Interviewer: What surface does this minibinder cover?

Designer: A patch of largely hydrophobic strands, bordered by loops and helices, on a bacterial DUF262 domain-containing protein. Two binder helices lie across it. Every structure and outcome here is computed rather than measured.

Interviewer: The target sequence is: MASNILPLKEQSIAEIYNGNQVTYEVPIYQRNYAWEDDEITALIQDVMMHTFKTGMQLRGTYFIGTLVSYHKGDQVYEVIDGQQRLTTINLVLSALGVPRQNKLTYRARKKSNETIKSIPLFNVDEKDNGIINGFDYARNAINKIVPEKDRESLKSIFRKMFILYITMYPRT

The starting binder is: MTEEELKQKKKELVEKMMKRLQPVVEAYQDGKITLKEFKKKLDELDKEMKEEYRKIDDKYDEDNQ

The predicted pose of the binder on its target:
């Protein structure tokens, strides 16, 4: 039987974060946030190089990767794959001054959860240094690479990036 | 390459990627591959997709420089 229970669809970052009240949870079995300066810098450089000829506009669509989630029930989706990318995009948007996107949580990982909720002050007792370092790397890369005049456009570009979104459901 | 041709090529690439993803997702859901194997396969497909996207953009840029 052909299955429509595995919707594979393009989703922009804006649609993921601004959609209906859904929560993406990062489960305890995922590794900690681990992107380093080189990876974060390369992402920002790639986007800038991709768009500089078009005056900071995308050439159609921009693929950022896949997101795989498992629907746990209600509005809660467990992230199976793609958490590093989603976290990085959240950190870059935060460093650009976009309010924190509350859709990505680390509820099973208290240290990470409290750290990401505390951006940009990080005024929490127990810190996830990977997330703090990632924010600092994003901020520093933006300051080095992205002219002030282009930063509003860069916000728009990151929001328009798309992922291939895969939702898995419990078998019935 | 025109902008419309660019968009069509990207649409076709997405459709191709979705067709390749479907059996990998099904294999994982059916217990035929492990989570580690699933994530490795997803990573390989992501890299290939990104590379193909860049080739389309590069060709567009060459044609319109």
């Amino acid at each position: 039987m052909a299955s429509n229970i595995l919707p594979l669809k393009e989703q922009s970052i804006a649609e993921i974060y601004n959609g209906n009240q859904v929560t993406y949870e990062v489960p305890i079995y995922q590794r900690n946030y681990a992107w380093e300066d080189d990876e974060i810098t390369a992402l920002i450089q790639d986007v800038m190089m991709h768009t500089f000829k078009t005056g900071m506009q995308l050439r159609g669509t921009y693929f950022i990767g896949t997101l795989v989630s498992y629907h746990k029930g209600d509005q809660v989706y467990e992230v199976i794959d793609g958490q590093q990318r989603l976290t990085t995009i959240n950190l870059v948007l935060s460093a650009l001054g976009v309010p924190r996107q509350n859709k990505l949580t680390y509820r099973a990982r208290k240290k990470s959860n409290e750290t990401i909720k505390s951006i940009p002050l990080f005024n929490v007792d127990e810190k996830d240094n990977g997330i703090i370092n990632g924010f600092d790397y994003a901020r520093n890369a933006i300051n080095k690479i992205v002219p002030e005049k282009d930063r509003e456009s860069l916000k728009s570009i990151f929001r328009k990036m798309f992922i291939l979104y895969i939702t898995m459901y419990p078998r019935t | 390459m025109t902008e419309e041709e660019l968009k069509q090529k990207k649409k076709e690439l997405v459709e191709k990627m979705m067709k390749r993803l479907q059996p990998v997702v099904e294999a994982y859901q059916d217990g035929k591959i492990t989570l580690k194997e699933f994530k490795k396969k997803l990573d390989e497909l992501d890299k290939e997709m990104k590379e193909e996207y860049r080739k389309i953009d590069d060709k567009y840029d060459e044609d319109n420089q």

The opening trial is V14I/R54I/D61Y. In the binder's first helix, V14 touches target E10 and F162; in its second, R54 and D61 form salt bridges with target D46 and R59. Do these swaps improve binding?

Designer: Yes, predicted binding goes up, and this becomes the current lead. I14 keeps target F162, while I54 meets target H50 and Y61 meets target T54. Packing may suit this edge better than charge pairing, but no single swap can take the credit.

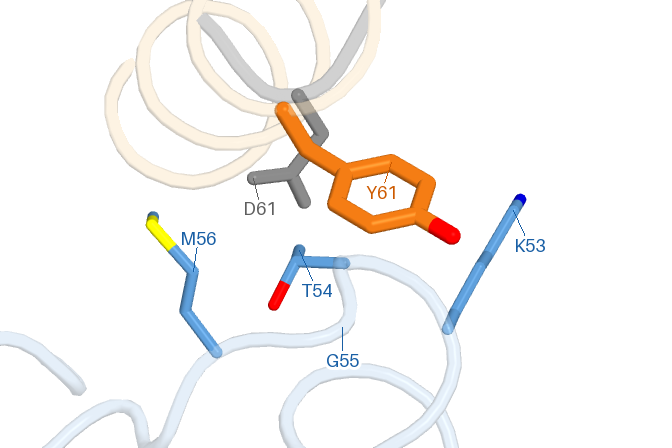
D61Y near target K53, T54, G55 and M56, with the old binder laid onto the new pose, the old side chain gray, the new orange and the target blue. The close-ups each come from a single predicted structure, whose polar contacts are dashed; a bond that most other predictions lack is treated as absent in the text.

Interviewer: Binder D57 grazes target T61, and Y61 rests on target T54. Which way does affinity move with D57E/Y61L?

Designer: It is predicted to stay about level, so the current lead stands. E57 hydrogen-bonds to target H50 and T61, and L61 touches target K53, T54 and L58. Packing lost elsewhere may offset those gains.

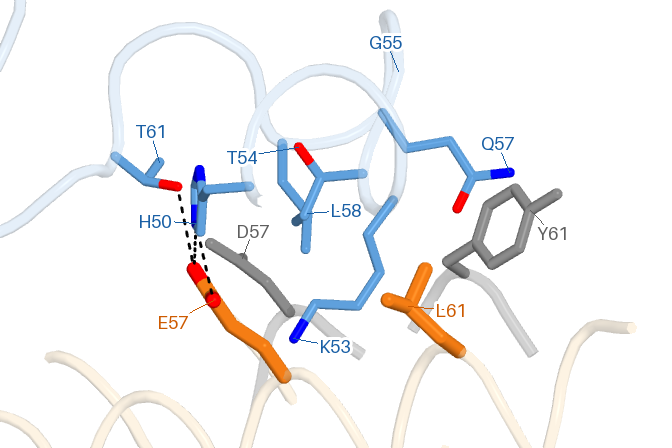
D57E/Y61L near target H50, K53, T54, L58 and T61.

Interviewer: Binder Y28 lies against target M168, and M49 against target F63 and F162. Is binding better after Y28M/M49R, or not?

Designer: It's predicted to be far worse. No reliable pose emerges, so the new contacts are unknown. A charge between two aromatic rings is a plausible cause, though either swap could contribute.

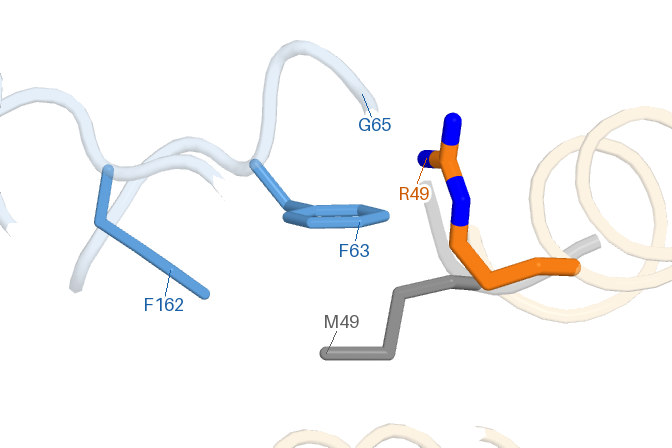
M49R near target F63, G65 and F162.

Interviewer: Binder D46 touches target F63 and G65, hydrogen-bonds to target T66's backbone and side chain, and pairs with target R85. Does D46E help?

Designer: No, it is predicted to bind worse. The hydrogen bonds and salt bridge survive, but the longer side chain brings its negative charge near target D81, which probably repels it.

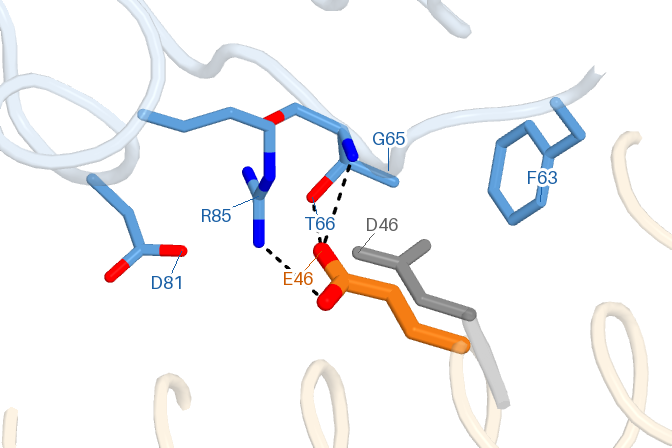
D46E near target F63, G65, T66, D81 and R85.

Interviewer: Binder Q22, in the first helix, only brushes target I5, L6 and L8. Where does Q22S take affinity?

Designer: Essentially nowhere, in the prediction. Serine makes no lasting contact, and glutamine probably has little to give up.

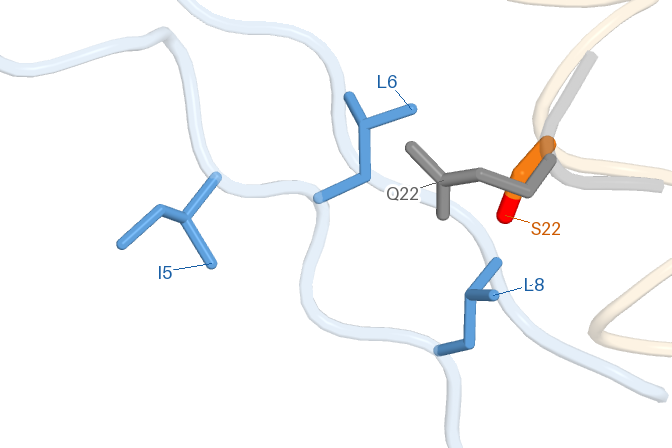
Q22S near target I5, L6 and L8.

Interviewer: Binder M18 sits against target L8 and K9. Is binding better after M18Y?

Designer: Not better; the prediction is about unchanged. Tyrosine keeps target L8 but loses K9, while binder Y28 gains target I80. Either side chain seems adequate to cover that leucine.

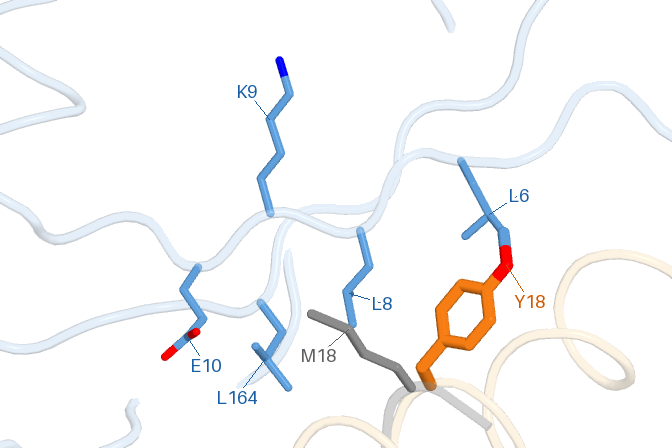
M18Y near target L6, L8, K9, E10 and L164.

Interviewer: Binder K39 hydrogen-bonds to target Q30 and touches D81, while binder D46 holds target T66 and R85. Does K39H/D46Y improve binding?

Designer: No, modelled binding is worse. H39 bonds to target I80's backbone, and Y46 lies across target F63, I64 and G65. That packing probably cannot replace the lost bonds to T66, although the swaps aren't separated.

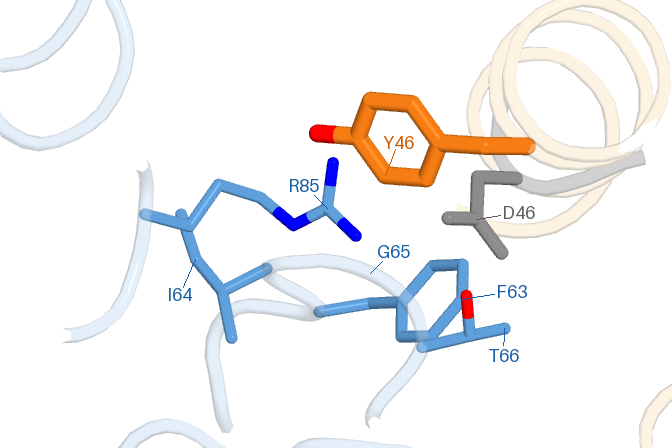
D46Y near target F63, I64, G65, T66 and R85.

Interviewer: Back to binder D57, with its faint contact to target T61. Which direction does affinity move with D57K?

Designer: Upward, by prediction, and the swap joins the current lead. Lysine hydrogen-bonds to the backbones of target H50 and R59. Its long reach and donor group probably outweigh having R59's positive charge nearby. Binder K10 also gains a salt bridge with target E10.

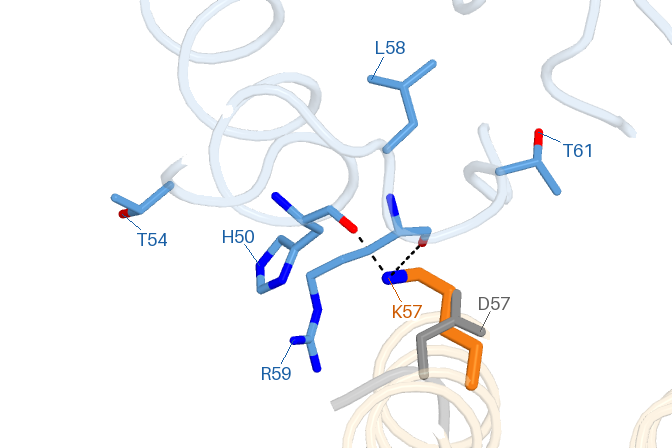
D57K near target H50, T54, L58, R59 and T61.

Interviewer: Binder K10 contacts target E10 and F162, L35 touches target Y29, and F38 covers target V68 and I80. Is binding better after K10P/L35K/F38K, or not?

Designer: It's computed to be far worse, with no trustworthy pose. Proline can disrupt a helix, and lysine is a poor match for hydrophobic partners, so any of the three could be responsible.

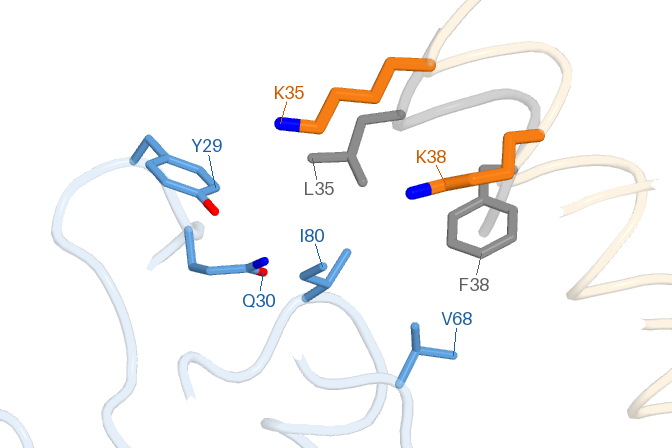
L35K/F38K near target Y29, Q30, V68 and I80.

Interviewer: In the current lead, Q22 bonds to target N4's backbone and E26 skims target R171. Does Q22N/E26S strengthen binding?

Designer: No, predicted binding stays about the same. N22 rests on target I5, which S26 just reaches. The bond to N4 appears dispensable.

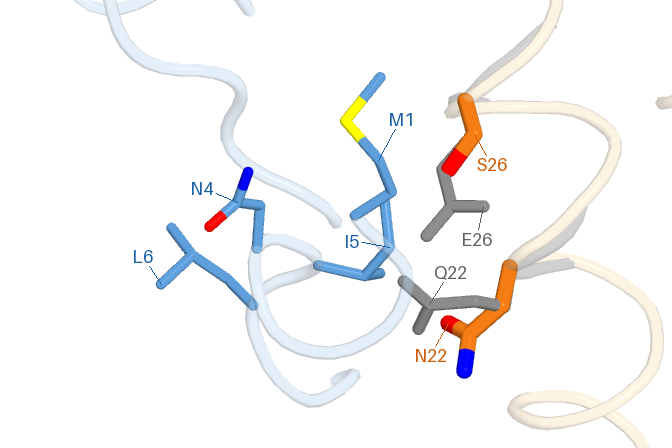
Q22N/E26S near target M1, N4, I5 and L6.

Interviewer: Binder K10 pairs with target E10 and touches F162; binder L42 leans on target D81. Which way does K10E/L42F move affinity?

Designer: Downward, in the model, and the pose shifts. The new glutamate bonds to target H50, while F42 touches target T66, V68, D81 and I166. Losing the salt bridge may be the cost, or the larger ring may displace the binder.

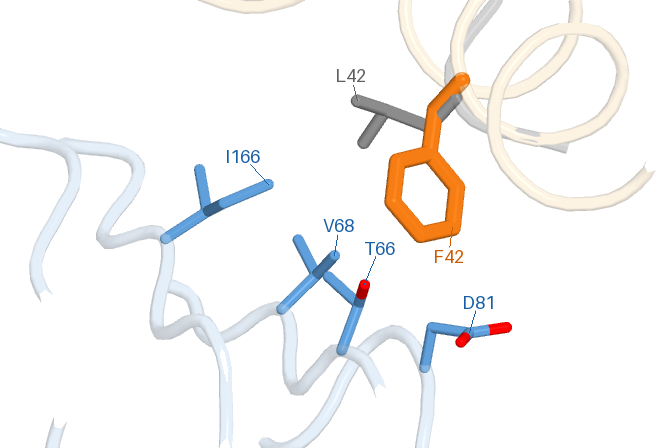
L42F near target T66, V68, D81 and I166, with the old binder laid onto the new pose.

Interviewer: Binder Q22 bonds to target N4, Y28 touches target M168, and K57 bonds to target H50 and R59. Is binding better after Q22A/Y28V/K57E?

Designer: No, it's predicted to be far worse. A22 and V28 hardly reach the target, and E57 bonds only to H50. Glutamate cannot donate to backbone carbonyls as lysine does, and valine offers less surface than tyrosine. Those seem likelier causes than position 22, which tolerates other swaps.

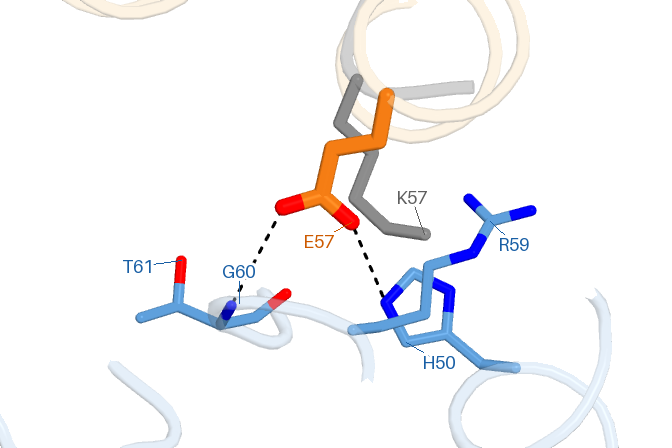
K57E near target H50, R59, G60 and T61.

Interviewer: Binder E26 has only that glancing contact with target R171. Does E26S alone help?

Designer: No, expected binding is about the same. Serine also just grazes R171, suggesting this position contributes little.

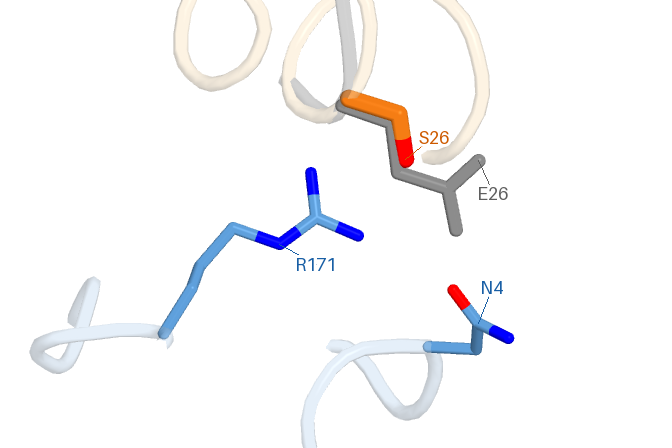
E26S near target N4 and R171.

Interviewer: Binder D46 engages target T66 and R85. Binder Y61 now lies on target R59 and G60, bonding to G60's backbone. Where does affinity go with D46T/Y61L?

Designer: The prediction goes down. T46 retains only target F63, and L61 moves to target M56 and L58. Since Y61L appears earlier in a neutral pair, the missing T66 bonds are the likelier explanation.

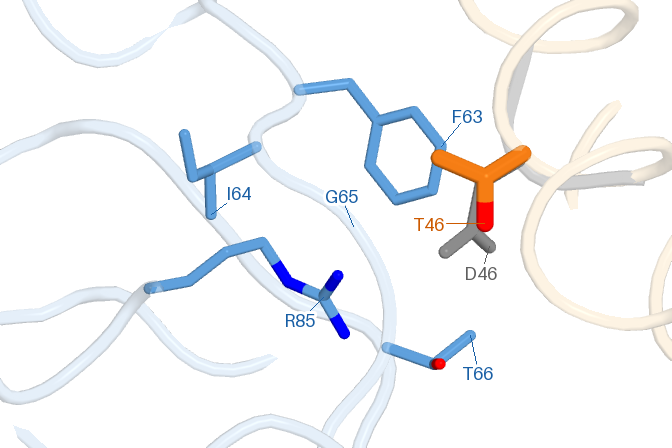
D46T near target F63, I64, G65, T66 and R85.

Interviewer: Binder L35 touches target Y29, and Y61 covers target R59 and G60. Is binding better after L35V/Y61R, or not?

Designer: It's modelled as worse. V35 has no stable contact, R61 settles on target L58, and binder K57 loses its bond to target R59. Valine may be too short, and arginine may fit poorly beside an already positive loop.

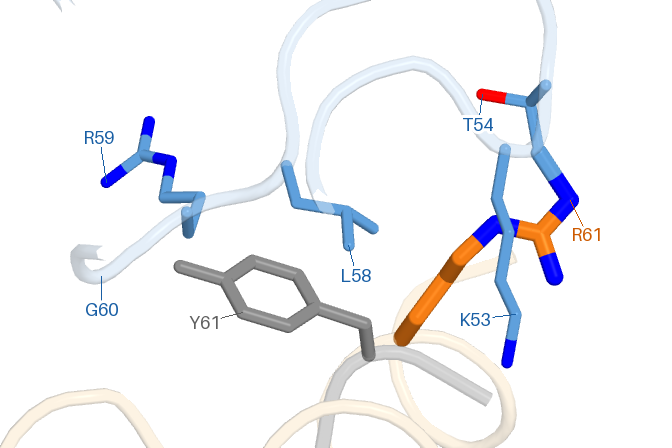
Y61R near target K53, T54, L58, R59 and G60.

Interviewer: Binder Q22 and Y61 bond to the target backbone at N4 and G60. Does Q22N/Y61F improve binding?

Designer: No, computed binding stays about level. N22 brushes target I5, and F61 still covers target R59 and G60 without the hydrogen bond. The tyrosine hydroxyl therefore looks unnecessary.

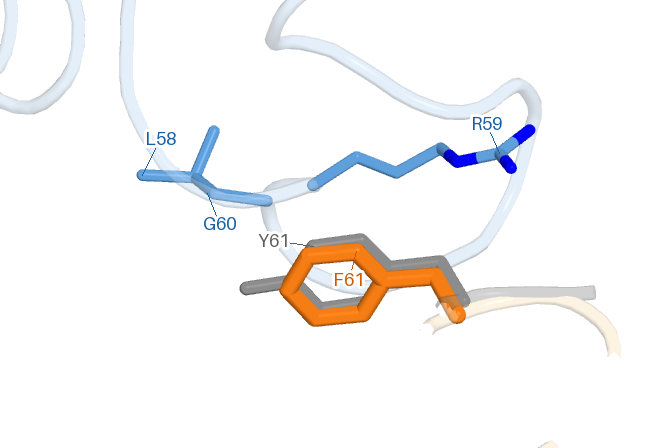
Y61F near target L58, R59 and G60.

Interviewer: Binder D46 bonds to target T66 and pairs with R85, while binder Y53 rests on target T61 and F162. Which direction does affinity move with D46N/Y53W?

Designer: Upward, in the prediction, so both swaps enter the current lead. N46 loses the salt bridge but keeps the T66 bonds. W53 stays on target F162 and bonds to T61's backbone. A neutral amide may sit more comfortably near target D81, or the indole may supply the gain; neither swap is tried alone.

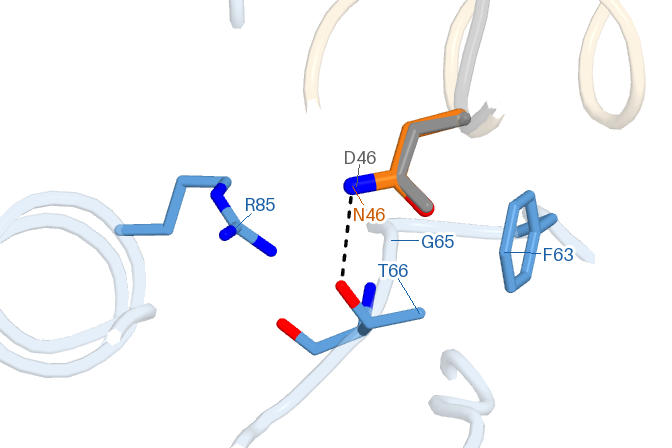
D46N near target F63, G65, T66 and R85.

Interviewer: Which design is best overall?

Designer: The one carrying V14I/D46N/Y53W/R54I/D57K/D61Y. It is predicted to bind far better than the start, with a confidently modelled interface.

Its sequence is: MTEEELKQKKKELIEKMMKRLQPVVEAYQDGKITLKEFKKKLDELNKEMKEEWIKIKDKYYEDNQ

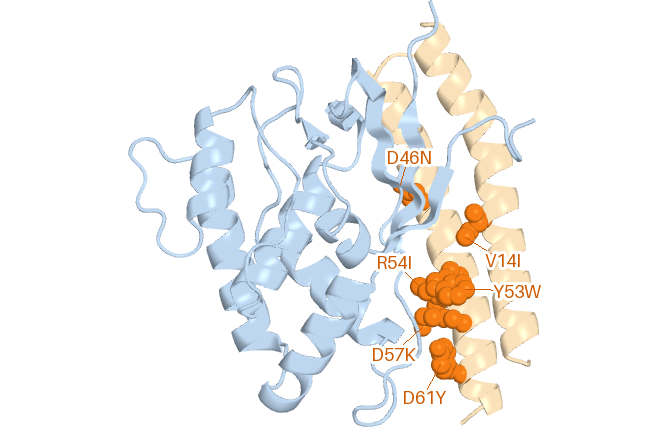
The final complex, with the target pale blue, the binder pale orange and side chains that differ from the start as orange spheres.

Interviewer: What does this target want from a binder?

Designer: The predictions favor hydrophobic coverage of the strands and neighboring loops: binder I14, Y28, F38, M49 and W53 against target F63, V68, I80, F162, L164 and M168. Evidence for those positions comes from combined swaps, so their individual weight is uncertain.

At binder position 46, they favor asparagine or aspartate, sized to hydrogen-bond with target T66. Designs with glutamate, threonine or tyrosine there all fare worse. Toward the second helix's end, they favor lysine at 57 for reaching the target backbone, the only gain traced to a single swap, and uncharged packing residues at 54 and 61. Binder positions 18, 22 and 26 tolerate the swaps tried.

The predictions argue against placing charges on the hydrophobic face, shortening binder residues 28 or 35, and giving up binder K10's pairing with target E10.